Interviewer: The target is a DUF4265 domain-containing protein from Xanthomonas.

Target sequence: MSSNVFLHKFHQGRELAIPFDEVIEFLSGYGMPGNGDYRGHVTFPPDEIAEIANVVGDEARGALCIAFNRPFINDQFRALVFEAMQQFGLAAYDDTFYWVYVLPASDGDVPQALLDELSNGIREVSTVGQLWQEWV

Starting nanobody, numbered sequentially like the target: QVQLQESGGGLVQAGGSLRLSCAVSGITFSSAVMYWYRQAPGKQRELVAIIARNGYTIYADSAKGRFTISRDNTKNTVYLQMDNLKPEDTAVYYCNAFYRRENYWGQGTQVTVSS

Modelled complex:
């Protein structure tokens, strides 16, 4: 089964942009950004992290979302996501819509439409192991 | 028997529009998360858009601002309105449903955008 994982910064129910170049630099520690117009398409070694990460945005708009296509929900992936959440103040969720994961100090409001879709709601996480714990 | 049948593909000039449809049977459609994916020759399949059960939408960067996913639960159909089409949008477009922890796929519909 394939799935998608999304990282967003939310504030007052809206997406906030984060610095595009900083997101690409962060992801370059784990994978390979494309060249030129494809900088927002980051690929990873085989069977590591995900097939690809797509950063929605550009240098002018900023990064609105980091989308991981077909991630391997394992310790490496969880560590990447947790670090991104800490560095950029991001919420994390997947397309099953069970949880949105947030850091304990998060003051961002998840959009009401997303909140209404969740089966389980908001989950505060303070350790890597709490991300997708029930899917392991 | 779960069936997903895409339609609405074809040849269109750059800058033009197409509306894709995917008719779904064999599941409770209103309880499925619906997706559009696409795959160009020699490339990996990529996400285009997601529409959740309640209508919450998520778009890939390539689609945001140009494509609109929608659903009609009375017709068990998901749509992809594609505007301002570009040659790089040329691909086979696949409908996908996630329902009761299973993924179901359509056979795809070809979209070809000429310059």

Designer: All structures and effects here come from computation, not experiment.

Interviewer: Briefly, what does Y56F in the binder's CDR2 do to predicted binding?

Designer: It impairs it, so the starting design remains our reference. Tyr56 hydrogen-bonds to the target's Tyr93 and rests against its Phe97, Ala113 and Leu114. The mutant cannot be placed reliably, which suggests the hydroxyl helps anchor the ring.

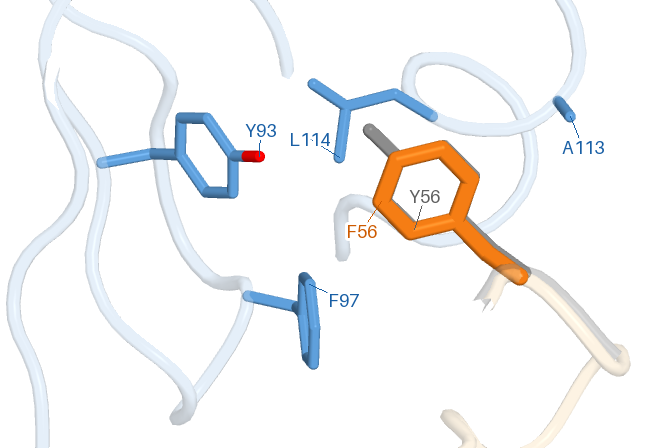
Y56F near target Tyr93, Phe97, Ala113 and Leu114, with the old side chain gray, the new one orange and target residues blue. Here and below, any dashes link polar atoms that lie close in one sampled model; the text counts only contacts that most of the models share.

Interviewer: Can I58V, also in CDR2, out-bind the reference?

Designer: It is predicted to, and becomes the new reference. Isoleucine touches the target's Phe6, Tyr93 and Phe97, while valine keeps only Phe6. Fewer contacts don't explain a gain, though the smaller side chain may fit more comfortably.

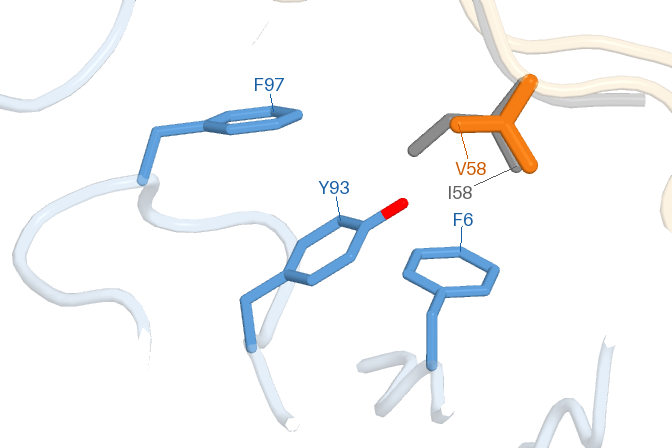
I58V beside target Phe6, Tyr93 and Phe97.

Interviewer: Would N54D+Y59W, both in CDR2, bind less well than the reference?

Designer: Yes, far less well in the prediction, with no dependable placement. Asn54 hydrogen-bonds to the target's Asp116 backbone and Glu117, while Tyr59 only grazes target Val56. Aspartate may be repelled by those acidic residues, but the bulky tryptophan could also be responsible.

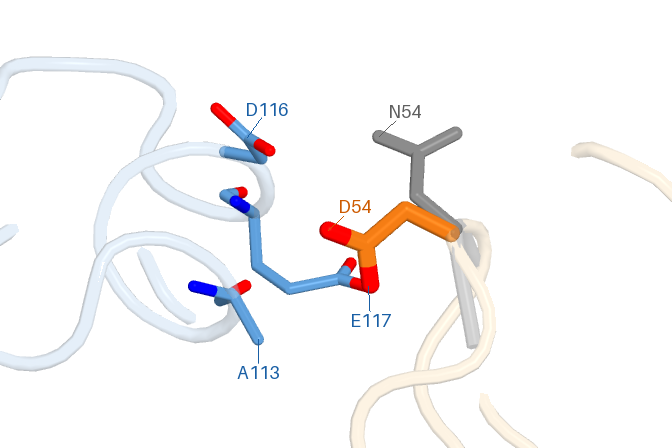
N54D, laid onto the earlier design's pose, near target Ala113, Asp116 and Glu117.

Interviewer: And A52S+R101S?

Designer: It greatly impairs predicted binding. Ala52 in CDR2 nestles against the target's Phe97 and Glu117, and Arg101 in CDR3 hydrogen-bonds to target Tyr98. No trustworthy arrangement emerges. Serine may crowd position 52, or the arginine may be missed.

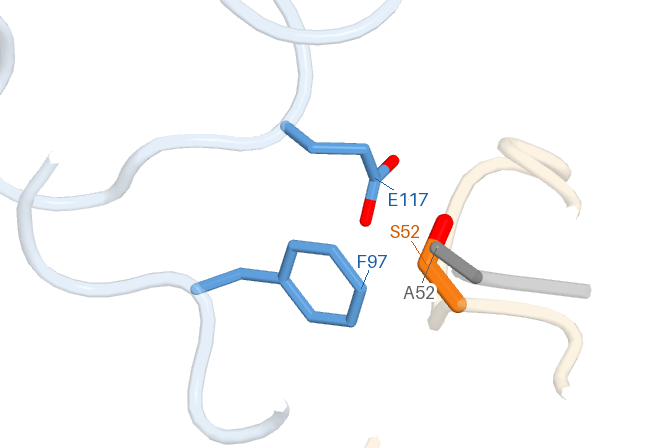
A52S beside target Phe97 and Glu117.

Interviewer: Can the CDR2 mutant N54R+T57I beat the reference?

Designer: Yes, by prediction it can, and both mutations carry forward. Arg54 retains asparagine's contacts with the target's Asp116 and Glu117, and neither residue at 57 makes steady contact. Binder Arg101 loses its bond to Tyr98. Positive charge plausibly suits this acidic patch, but no new salt bridge appears and the mutations aren't separated.

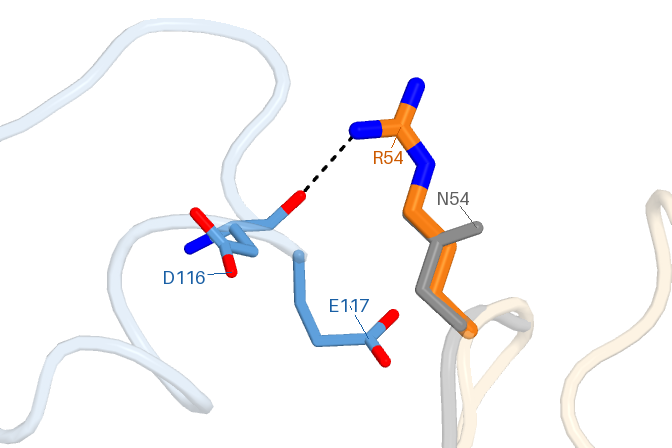
N54R beside target Asp116 and Glu117.

Interviewer: Would R54F+N103Q bind less well?

Designer: Yes, the expected drop is large, and the complex becomes uncertain. Phenylalanine has neither arginine's charge nor a side chain that could hydrogen-bond to the target's Asp116 backbone. Asn103 in CDR3 only brushes target Ser3, so I suspect position 54, without proof.

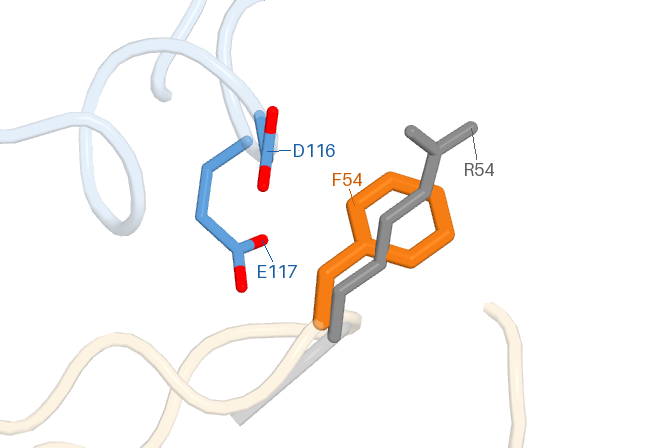
R54F, laid onto the earlier design's pose, near target Asp116 and Glu117.

Interviewer: What about R54E+Y56L?

Designer: Predicted binding falls sharply. Glu54 loses the bond to the target's Asp116 and brings negative charge to an acidic patch, while Leu56 gives up Tyr93 and Ala113. The binder also shifts, and its Tyr35, Tyr37 and Leu47 lose their links to target Asp95, Asn4 and Phe6, respectively. Either mutation could drive this.

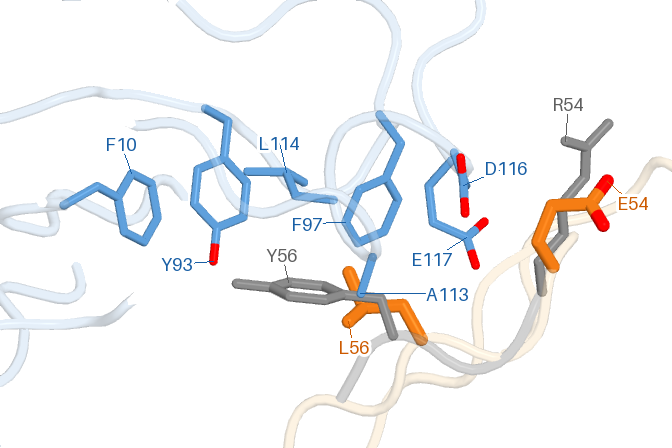
R54E+Y56L with target residues including Tyr93, Phe97, Asp116 and Glu117.

Interviewer: Can I50R+R54Y, in CDR2, out-bind the reference?

Designer: No, it falls short in the model. Arg50 trades isoleucine's contact with target Phe6 for a salt bridge to Asp95 and a hydrogen bond to Tyr93. But binder Tyr56 loses its own bond to Tyr93, and Tyr54 lacks the bond to Asp116. The new polar contacts apparently don't repay the losses.

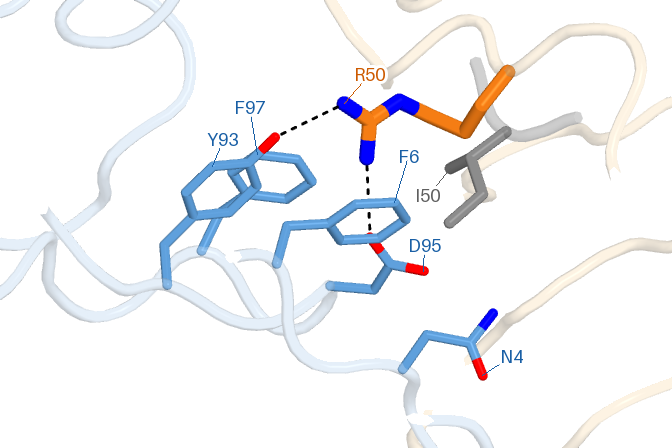
I50R among target Asn4, Phe6, Tyr93, Asp95 and Phe97.

Interviewer: Would R53L+V58I, again in CDR2, bind less well?

Designer: Yes, as modelled. Leu53 keeps the main-chain bond to target Glu117 but cannot reproduce arginine's hydrogen bond to the Thr96 backbone. Ile58 regains Tyr93, yet reverses an earlier gain, and binder Leu47 leaves target Phe6. Both mutations may contribute.

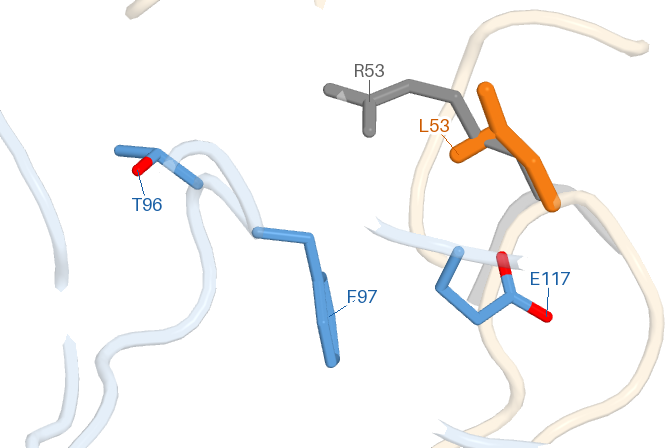
R53L near target Thr96, Phe97 and Glu117.

Interviewer: Briefly, V33F in CDR1 and binding?

Designer: Little predicted effect, so valine stays. Both side chains lean on the target's Phe97. Binder Ile50 gains contact with that ring as Ala52 loses it, and Arg53 lets go of Thr96. Gains and losses seem to cancel.

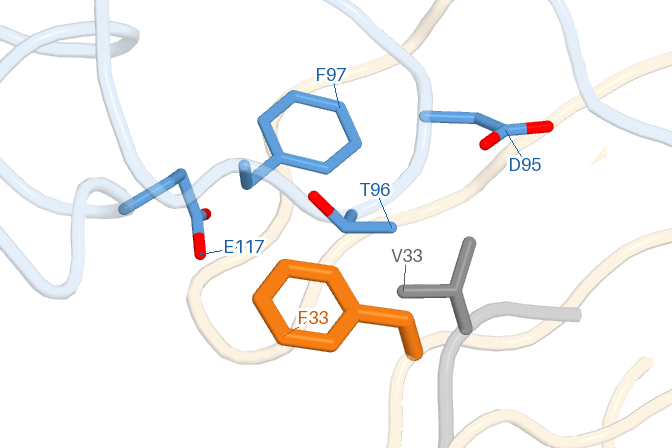
V33F near target Asp95, Thr96, Phe97 and Glu117.

Interviewer: Can A52G+R100N outdo the reference?

Designer: Yes, computationally, and it becomes the reference. Gly52 only skims the target's Phe97 and Glu117, while binder Ile50 now reaches Phe97. A framework salt bridge from Lys64 to target Glu15 disappears. Removing the methyl may let the loop settle, though the mutation at 100, a CDR3 position without steady contact, could matter too.

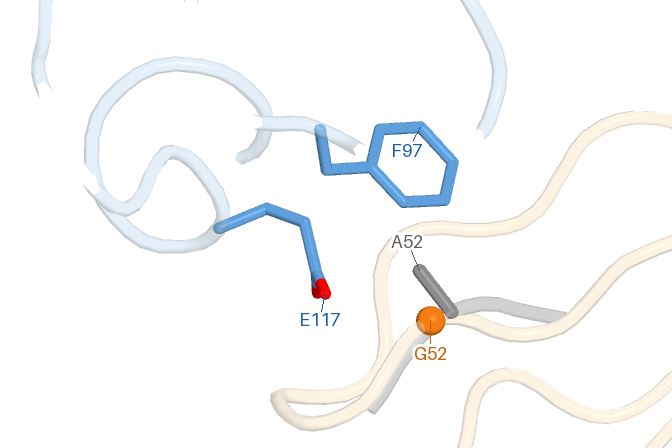
A52G beside target Phe97 and Glu117.

Interviewer: Would R54G bind less well?

Designer: Yes, the prediction is weaker. Glycine retains the main-chain bond to target Glu117 but loses arginine's packing and additional hydrogen bond there, despite a new bond from binder Arg53 to target Ser119. This single mutation supports a real role for the arginine side chain in the model.

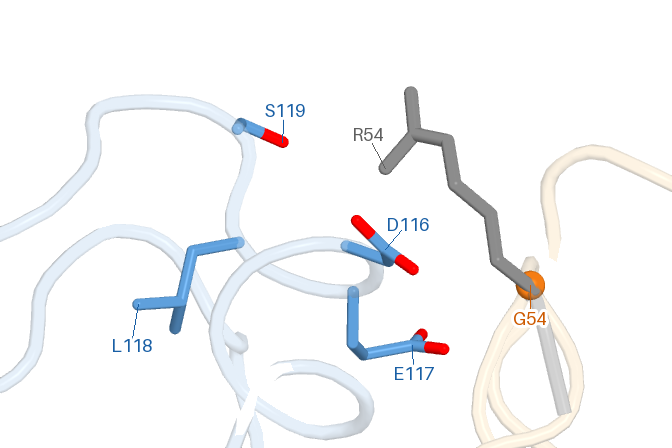
R54G near target Asp116, Glu117, Leu118 and Ser119.

Interviewer: What does V33W do?

Designer: It badly impairs predicted binding. Tryptophan still meets the target's Phe97 and adds a hydrogen bond to Glu117. Binder Tyr35 switches from the Asp95 side chain to its backbone, and Arg53 loses Thr96. Phenylalanine causes those changes too, so they don't explain the drop; tryptophan may simply be too large.

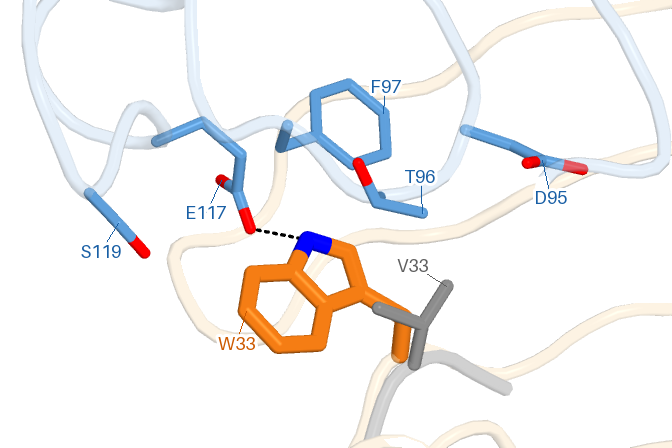
V33W with target residues including Asp95, Thr96, Phe97 and Glu117.

Interviewer: Can Y35F+F98H out-bind the reference?

Designer: No, it is a predicted tie, and neither mutation is kept. Phe35 in CDR1 still touches the target's Asp95 but cannot hydrogen-bond to it. His98 in CDR3 keeps Thr96 and adds Met1. Either the lost bond matters little or other contacts compensate.

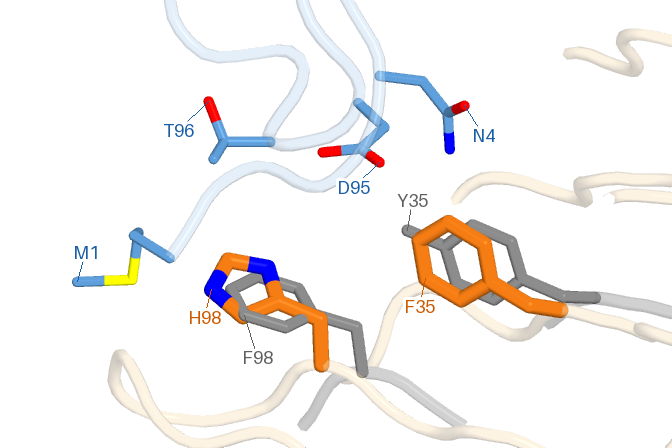
Y35F+F98H near target Met1, Asn4, Asp95 and Thr96.

Interviewer: Would Y35K+G55L bind less well?

Designer: No, it is expected to bind better, and becomes the reference. Lys35 replaces tyrosine's hydrogen bond with a salt bridge to target Asp95. Leu55 in CDR2 keeps glycine's main-chain bond to Glu117, and binder Phe98 gains contact with target Tyr98. The charge pairing is a likely reason, but isn't isolated.

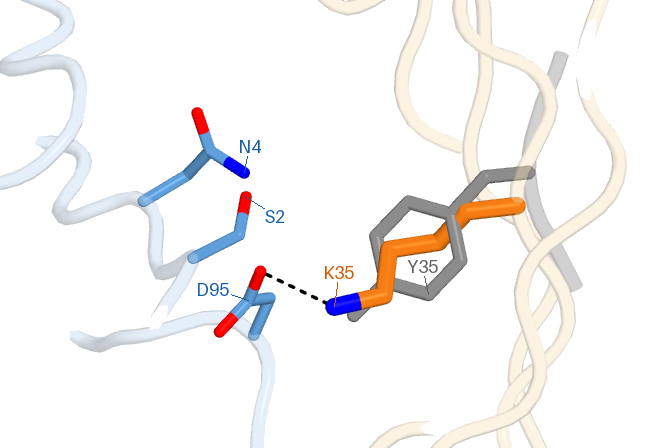
Y35K near target Ser2, Asn4 and Asp95.

Interviewer: And V33D+L55Y?

Designer: Predicted binding suffers greatly. Asp33 still touches the target's Phe97 but puts negative charge close to Glu117, while Tyr55 preserves the main-chain bond. Binder Arg53 loses Thr96, and Phe98 loses Tyr98. Repulsion seems plausible, although the tyrosine may share the blame.

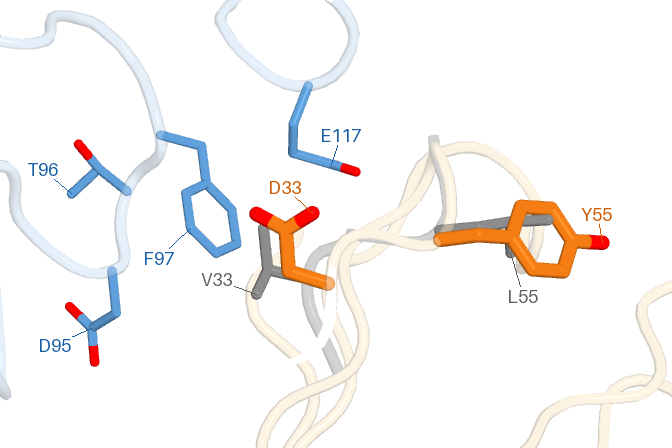
V33D+L55Y near target Asp95, Thr96, Phe97 and Glu117.

Interviewer: Can Y56R beat the reference?

Designer: No, it falls far short in the prediction and has no reliable placement. Tyr56 lies among the target's Tyr93, Phe97, Ala113, Leu114 and Glu117. A flexible, charged arginine probably cannot replace both the ring's packing and its hydrogen bond to Tyr93.

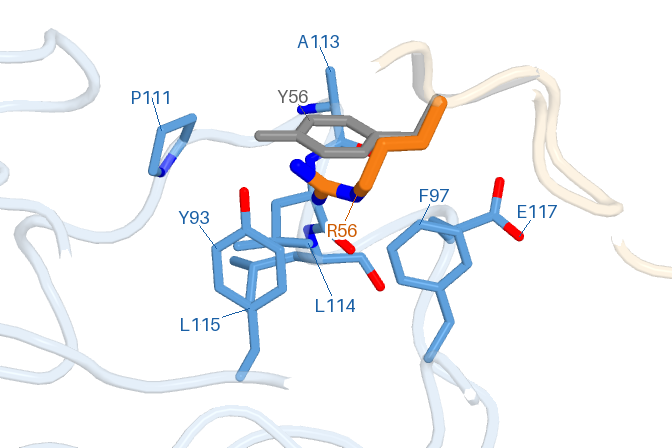
Y56R, laid onto the earlier design's pose, with target residues including Tyr93, Phe97, Ala113, Leu114 and Glu117.

Interviewer: Which design is best overall?

Designer: The one carrying Y35K+A52G+N54R+G55L+T57I+I58V+R100N. It is predicted to bind far better than the start, with a confidently modelled interface.

Its sequence: QVQLQESGGGLVQAGGSLRLSCAVSGITFSSAVMKWYRQAPGKQRELVAIIGRRLYIVYADSAKGRFTISRDNTKNTVYLQMDNLKPEDTAVYYCNAFYNRENYWGQGTQVTVSS

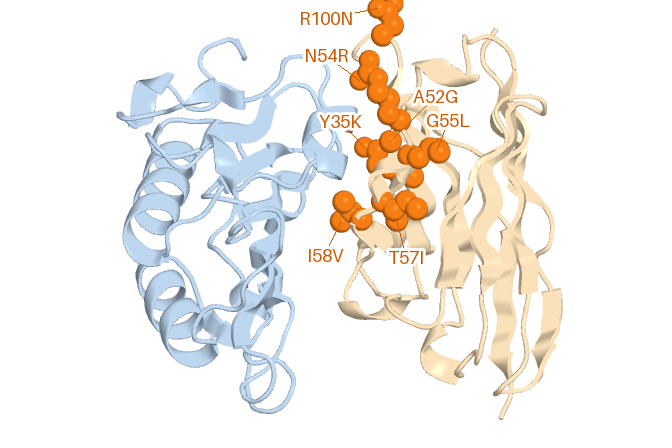
The final complex, with the target pale blue, the binder pale orange and side chains that differ from the start as orange spheres.

Interviewer: What does this target want from a binder?

Designer: The predictions favor an interface centered on CDR2. Tyr56 supplies a ring and a hydroxyl for the site around target Tyr93, and the main chain from 53 to 56 holds Glu117. Arginines suit 53 and 54, reaching Thr96 and the acidic Asp116–Glu117 patch, while lysine at 35 pairs with Asp95.

Against the target's Phe6 and Phe97, they favor moderate hydrophobic side chains, namely Val33, Leu47, Ile50 and Val58, with glycine leaving room at 52. They disfavor replacing Tyr56, tryptophan at 33 and, on the evidence of paired mutations, acidic residues at 33 or 54 and aromatic ones at 54.